Designing a minibinder against a Bacillales acetyltransferase domain protein

The site on this acetyltransferase domain protein from Bacillales mixes aromatic and aliphatic side chains with charged residues and polar loops. A binder has to cover the nonpolar surface while offering partners to the polar groups it takes out of water.

Target sequence: MDIDLLVNRPEHIEDVAKMVYKEFVIPTSSKKTYEEVVDFFKETYADIFPITFIANVDGQCVGTVSVFENDWKERPQYKPWLASLYVEPSYRSQKIGFYLIKDLLKHMKKIGYTKVFLKTKNASAYYEKRDWERIETVLDEQGENVDIFKYTLLK

Starting minibinder, 81 residues: MSEEEEEKLIEEMLADVLLDFSQELSKEDFEKLKKAAKIGLEDLKEKYDFKDDKNYIYEFSLEYDENGNPVLKYKRKKIKR

Structure prediction before any mutation:
């Protein structure tokens, strides 16, 4: 299993786009098409947003995570954001999500960032034990709590 | 391995499982999964000697019982050294 930037592995752009489309576009009111999601990921970079990481096992892309400049318009001071974390169901429990996050944080520090944000409904206990600081809790449109976390990279 | 070290290893396995499933489930179903996972991991703890854990990986899968409740299933596979 290895973690790399999508910009270094463009043969996996459609694999990432399928994951993101299925998990983060289809279940929402978004009108984005699959082709628009593919086109979005063709513009991936190492040091300009969006920055996308992939996990590979035996030549197969089995997981992804991205960094976006903005992901919550009510708090423009919270940037950049870890978002779109996904691991294929048959590869879950192999620490792939952990390694994706670890390499993301290492890379963001290397390119000069001091902090990264995320939001989560279900994974707050995970992040609390791994040096992420809960800074807010807000309600989504369904009335469910969403926790906002910050990771400080200068430690 | 001491009991404290074994419990920490179990908690880390649980945390990794729950992170990877955290996006798929509603809050209600996720809370049910957390309860089911604690029971399954305690069963796993009684079934296996974790001194050999370095040579094994544990694969987890989410299933639903006849009542629609999530059940965390597991199996152990030996890793290549």
């Amino acid at each position: 299993m290895d973690i790399d930037l999508l910009v270094n592995r463009p043969e996996h752009i459609e694999d990432v786009a399928k994951m993101v489309y299925k998990e983060f576009v289809i279940p929402t009111s978004s009108k984005k098409t699959y082709e628009e999601v593919v086109d979005f990921f063709k513009e991936t970079y190492a040091d300009i947003f969006p920055i996308t990481f992939i996990a590979n096992v035996d030549g197969q892309c089995v997981g992804t995570v991205s960094v976006f400049e903005n992901d919550w318009k009510e708090r423009p001071q919270y940037k950049p954001w870890l978002a779109s974390l996904y691991v294929e169901p048959s590869y879950r429990s192999q620490k792939i999500g952990f390694y994706l996050i670890k390499d993301l944080l290492k890379h963001m520090k290397k390119i000069g960032y001091t902090k990264v944000f995320l939001k989560t409904k279900n994974a707050s206990a995970y992040y609390e034990k791994r040096d992420w600081e809960r800074i807010e809790t807000v309600l989504d449109e369904q009335g469910e709590n969403v926790d906002i976390f910050k990771y400080t990279l200068l430690k | 391995m001491s009991e404290e070290e074994e419990e920490k290893l179990i908690e880390e396995m649980l945390a990794d499982v729950l992170l990877d499933f955290s996006q798929e489930l509603s809050k209600e179903d996720f809370e049910k999964l957390k309860k089911a996972a604690k029971i399954g991991l305690e069963d796993l703890k009684e079934k296996y000697d974790f001194k050999d854990d370095k040579n094994y990986i544990y694969e987890f899968s989410l299933e639903y019982d006849e009542n629609g409740n999530p059940v965390l299933k597991y199996k152990r596979k030996k890793i290549k050294r």

All structures and outcomes here are a model's predictions, and none is an experimental measurement. Each trial mutates the best design so far, initially the starting binder, which the model cannot place reliably on the target.

Trial 1. Mutating D to R at position 16 and L to F at position 19 is predicted to impair binding. Helix 1 takes on a charge reversal and an aromatic ring, but neither version has a dependable placement, so contacts cannot explain the difference. The starting design stays.

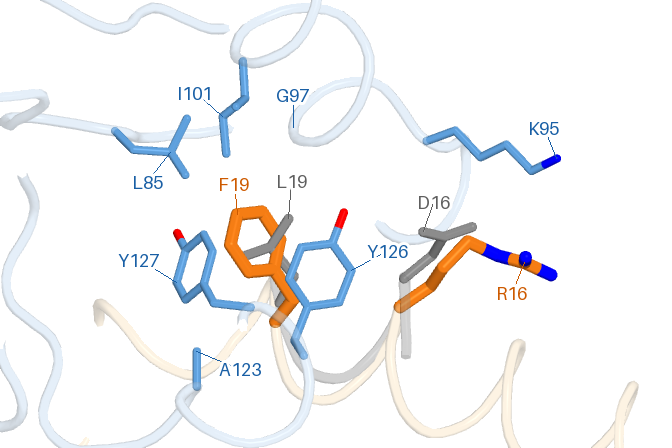
Positions 16 (D to R) and 19 (L to F), with old side chains gray, new ones orange, and target residues including L85, K95 and Y126 blue. Dashes in these pictures mark polar contacts in a single prediction; a bond that most other predictions lack is treated as absent in the text.

Trial 2. With F to Y at position 21 and Q to E at position 23, predicted binding is stronger. The binder now adopts a defined pose, with helix 1 laying Y21 against target R92 and E23 against target F24. Aromatic rings pair well with arginine's flat guanidinium group, though either mutation could be responsible. Both are carried forward.

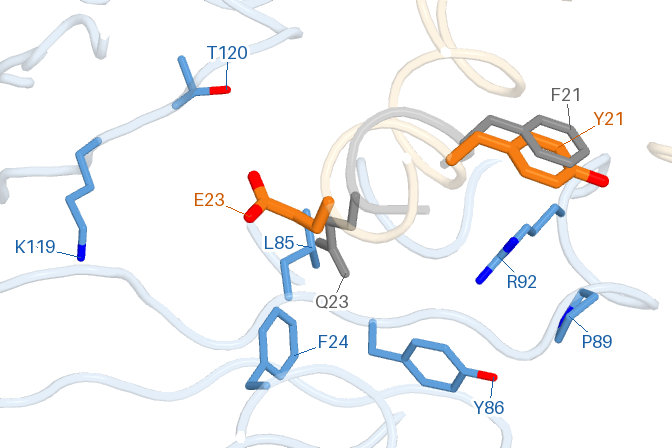
Positions 21 (F to Y) and 23 (Q to E), with target F24, R92 and T120.

Trial 3. L to I at position 25 makes the modelled interface deteriorate sharply. The backbone of L25, in the loop after helix 1, hydrogen-bonds to target N122; with isoleucine, the binder's placement becomes uncertain. Branching close to the backbone may disfavor the loop shape that this bond needs. Leucine stays.

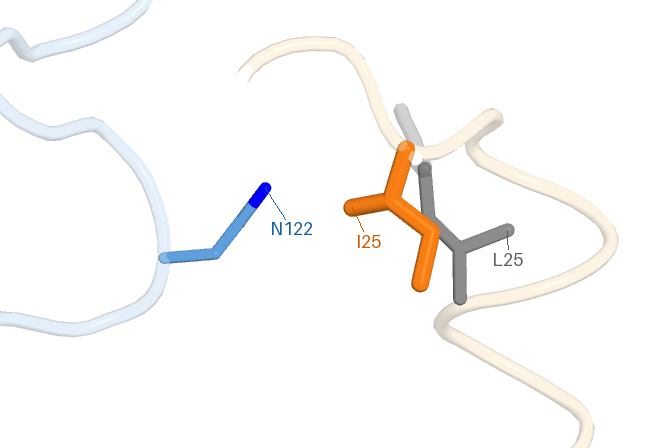
Position 25 (L to I), with target N122.

Trial 4. D to Y at position 20 and L to H at position 25 weaken predicted binding. Binder D20 rests against target V87 and R92, with a backbone hydrogen bond to R92 and a bond to the backbone of G97. The variant has no clear pose. Either this network or the binder's loop may be disturbed, and both mutations are dropped.

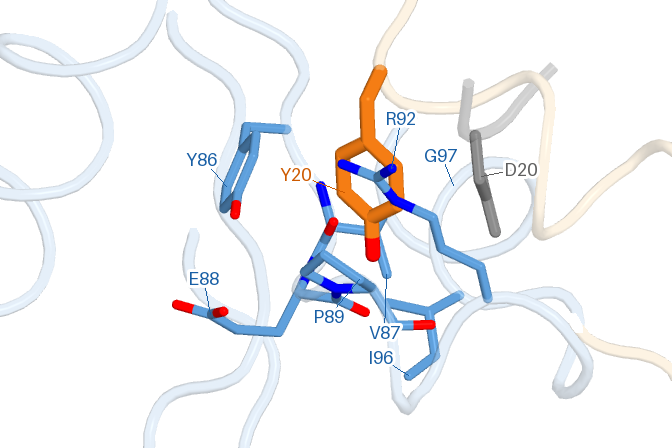
Position 20 (D to Y), laid onto the earlier pose, with target V87, R92 and G97.

Trial 5. After E to Y at position 24 and K to H at position 27, the design is less likely to bind, by the model. Binder E24 forms a salt bridge with target R92 but lies near the like-charged target E23, while K27 in helix 2 grazes target N122, E144 and N145. Tyrosine cannot keep the salt bridge, but without a reliable pose the cause stays open. Neither mutation is kept.

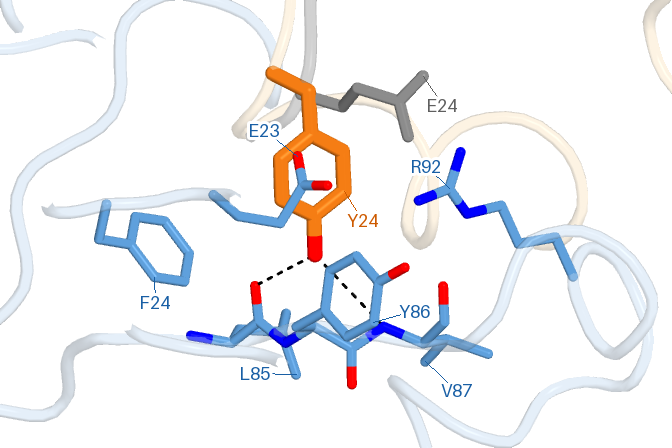
Position 24 (E to Y), with target E23, Y86 and R92.

Trial 6. S to N at position 22 with K to A at position 27 is predicted to impair binding severely. Binder S22 makes a backbone hydrogen bond to target N122, whereas the variant finds no settled position. Asparagine may crowd that close approach, or losing the lysine may matter. Both are discarded.

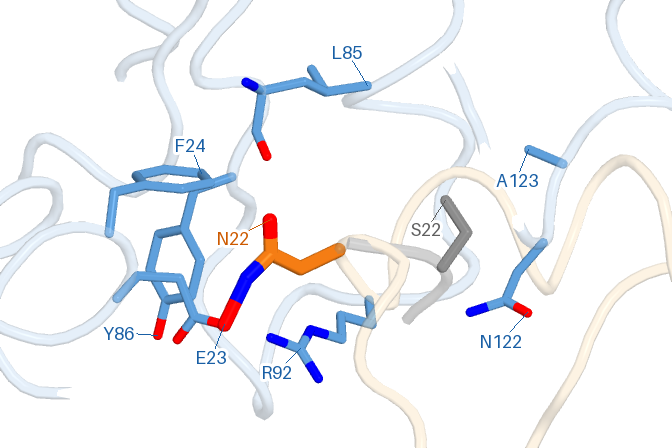
Position 22 (S to N), with target N122 and A123.

Trial 7. E to S at position 24 improves the modelled interface. A hydrogen bond to target R92 replaces the salt bridge, and the neutral hydroxyl probably relieves repulsion from target E23. Elsewhere, binder E12 gains a backbone hydrogen bond to target R130, D16 meets target F98, and D20 bonds to the backbone of target S93, while L19 loses touch with target Y127. Serine is retained.

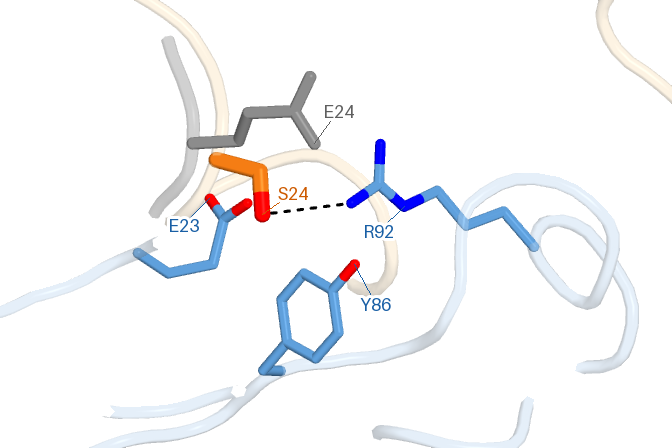
Position 24 (E to S), with target E23, Y86 and R92.

Trial 8. With V to S at position 17 and L to S at position 62, predicted binding is much weaker. V17 in helix 1 leans on target S93, and L62 in strand 1 makes a backbone hydrogen bond to it. The model cannot place the variant with confidence, perhaps because serines remove nonpolar bulk that supports the binder's fold. Neither is adopted.

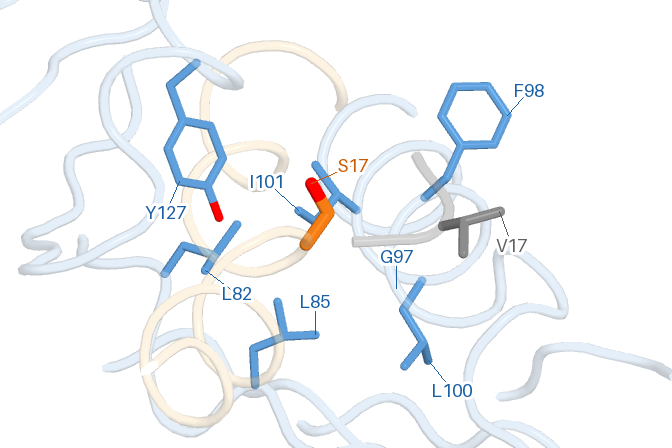
Position 17 (V to S), laid onto the earlier pose, with target L85, G97 and F98.

Trial 9. L to Y at position 19 is predicted to impair binding. Leucine nestles against target L85, G97 and Y126. Tyrosine keeps these neighbors, reaches target I101, A123 and Y127, and hydrogen-bonds to Y127; binder K27 also settles against target E144. However, binder E12, D16 and E23 lose their respective contacts with target R130, F98 and F24. The larger ring may gain local contact at the expense of the helix's overall fit. Leucine remains.

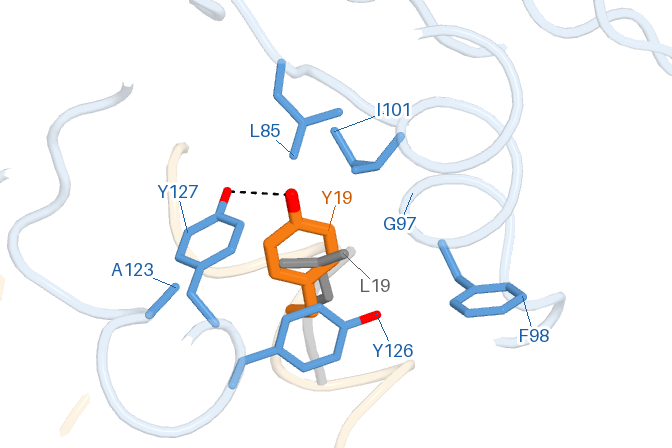
Position 19 (L to Y), with target L85, I101, Y126 and Y127.

Trial 10. L to I at position 62 and V to I at position 71 make the design more likely to bind, by the model. Residue 62 gives up its backbone hydrogen bond to target S93 and only brushes it, while residue 71 in strand 2 has no consistent target contact before or after. The contacts do not explain the gain. Both mutations join the best design so far.

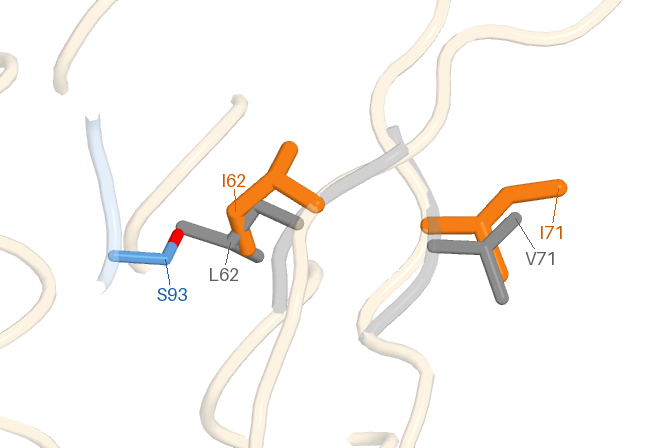
Positions 62 (L to I) and 71 (V to I), with target S93.

Trial 11. D to Y at position 20, this time alone, greatly weakens predicted binding. Aspartate hydrogen-bonds to the backbone of target S93, K95, I96 and G97. Tyrosine keeps only the G97 bond and lies against target L85, Y86, V87 and R92. The pose shifts and some new contacts form, but binder D16 loses its salt bridge to target K95 and its contact with F98, and E12 its bond to target R130. A compact carboxylate probably suits this stretch of backbone far better than a ring. Aspartate stays.

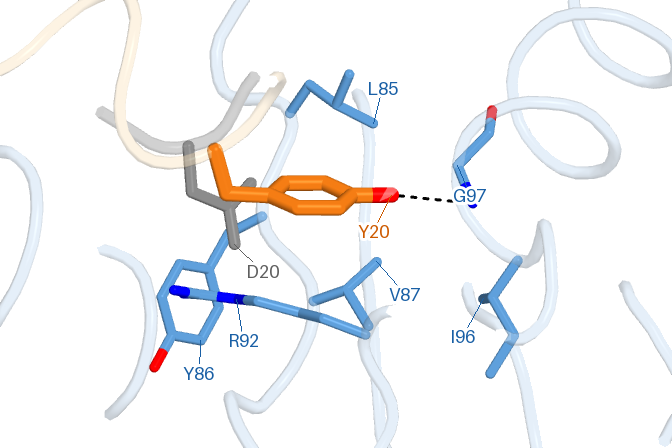
Position 20 (D to Y), the old binder laid onto the new pose, with target V87, R92 and G97.

Trial 12. Combining L to Y at position 19 with S to W at position 24 makes the modelled interface deteriorate markedly. Binder L19's packing and S24's hydrogen bond to target R92 give way to an uncertain placement. Tyrosine is already unfavorable alone, and tryptophan may add crowding. Both are rejected.

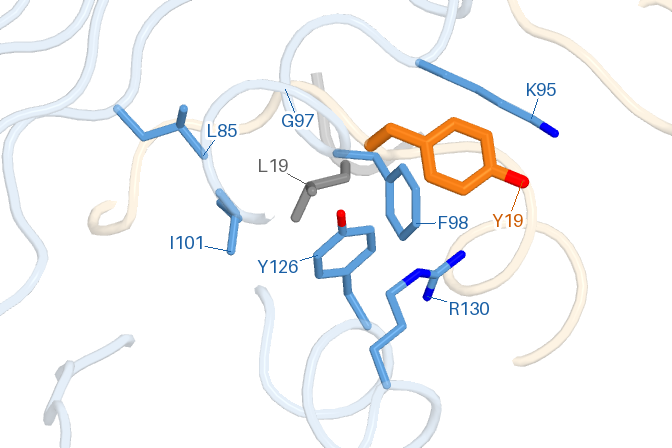
Position 19 (L to Y), with target L85, G97 and Y126.

Trial 13. V to I at position 17 with K to E at position 54 is predicted to improve binding. Residue 17 goes from touching target S93 to making a backbone hydrogen bond with it; residue 54 in helix 3 has no lasting target contact in either form. Binder E12 switches from target R130 to K129, A15 meets target A125, and D16 loses target K95. The helix may sit better, though neither mutation can be credited separately. Both are kept.

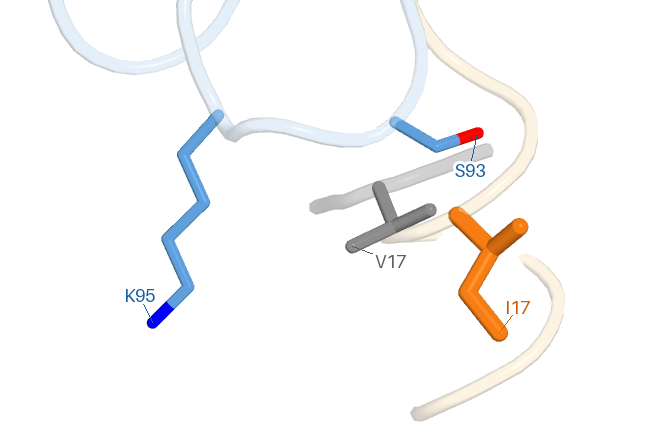
Position 17 (V to I), with target S93 and K95.

Trial 14. E to Y at position 23 and L to K at position 25 leave the design far less likely to bind, by the model. Binder E23 touches target F24 and hydrogen-bonds to target T120, while L25 bonds to target N122. No dependable pose remains, and disruption at either position could be the reason. Neither mutation goes forward.

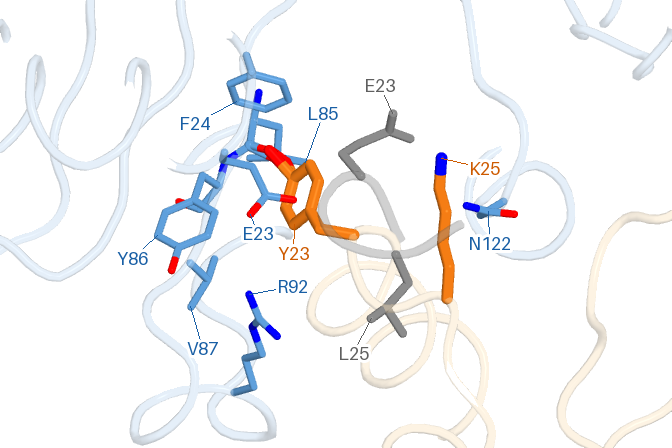
Positions 23 (E to Y) and 25 (L to K), with target F24 and N122.

Trial 15. With E to M at position 23 and F to E at position 60, predicted binding is far weaker. Methionine is a poor substitute for glutamate as a hydrogen-bond partner of target T120. Binder F60 in strand 1 only skims target R92 and S93, so a charge there may instead disturb the fold. The pose becomes unclear, and both mutations are dropped.

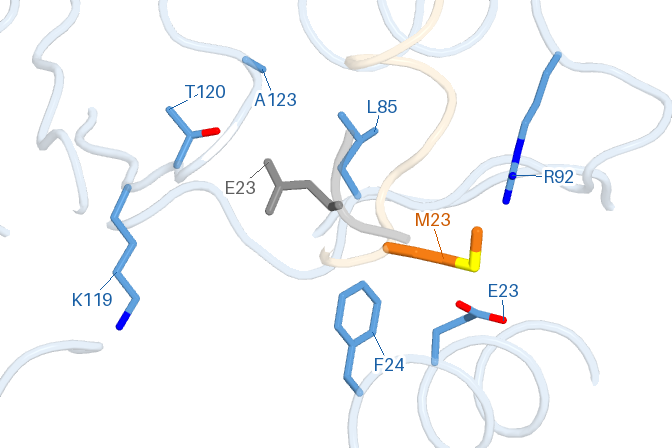
Position 23 (E to M), with target F24, K119 and T120.

Trial 16. L to R at position 19 with E to G at position 23 is predicted to impair binding greatly. The model again finds no reliable placement. Arginine would bring charge to the patch around target L85 and Y126, while glycine removes the side chain serving target F24 and T120 and may loosen the helix. Neither is retained.

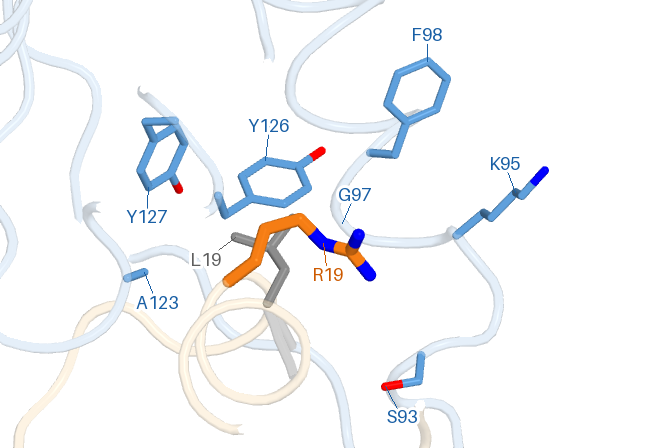
Position 19 (L to R), with target G97, Y126 and Y127.

The best design overall comes from trial 13 and carries Y21, E23, S24, I62, I71, I17 and E54. Its predicted binding is far stronger than the starting design's, and its interface is modelled with confidence.

Final sequence: MSEEEEEKLIEEMLADILLDYSESLSKEDFEKLKKAAKIGLEDLKEKYDFKDDENYIYEFSIEYDENGNPILKYKRKKIKR

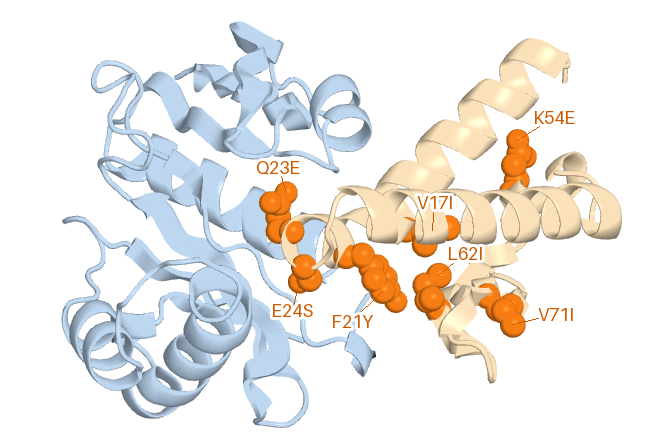
The final complex, with the target pale blue, the binder pale orange, and side chains that differ from the start as orange spheres.

The predictions favor an interface carried by helix 1 and the loop after it. At its center, they favor leucine at position 19 against target L85, G97 and Y126, and aspartate at 20 bonding to the target's backbone. Target R92 is met by an aromatic ring at 21 and a small neutral hydroxyl at 24, which in the final model also bonds to target E23. Glutamate at 23 serves target F24 and T120, although it is never varied alone. Binder S22 and L25 make backbone hydrogen bonds to target N122, as I17 does to target S93, and the acidic D16 pairs with target K129 and R130.

The model disfavors tyrosine at 19 or 20, isoleucine at 25 and, apparently, negative charge at 24. Paired mutations also suggest avoiding bulky rings at 24 and polar replacements at 17, 60 and 62. Overall, the predictions favor side chains that preserve contacts along the whole helix over larger ones that add contact at a single spot.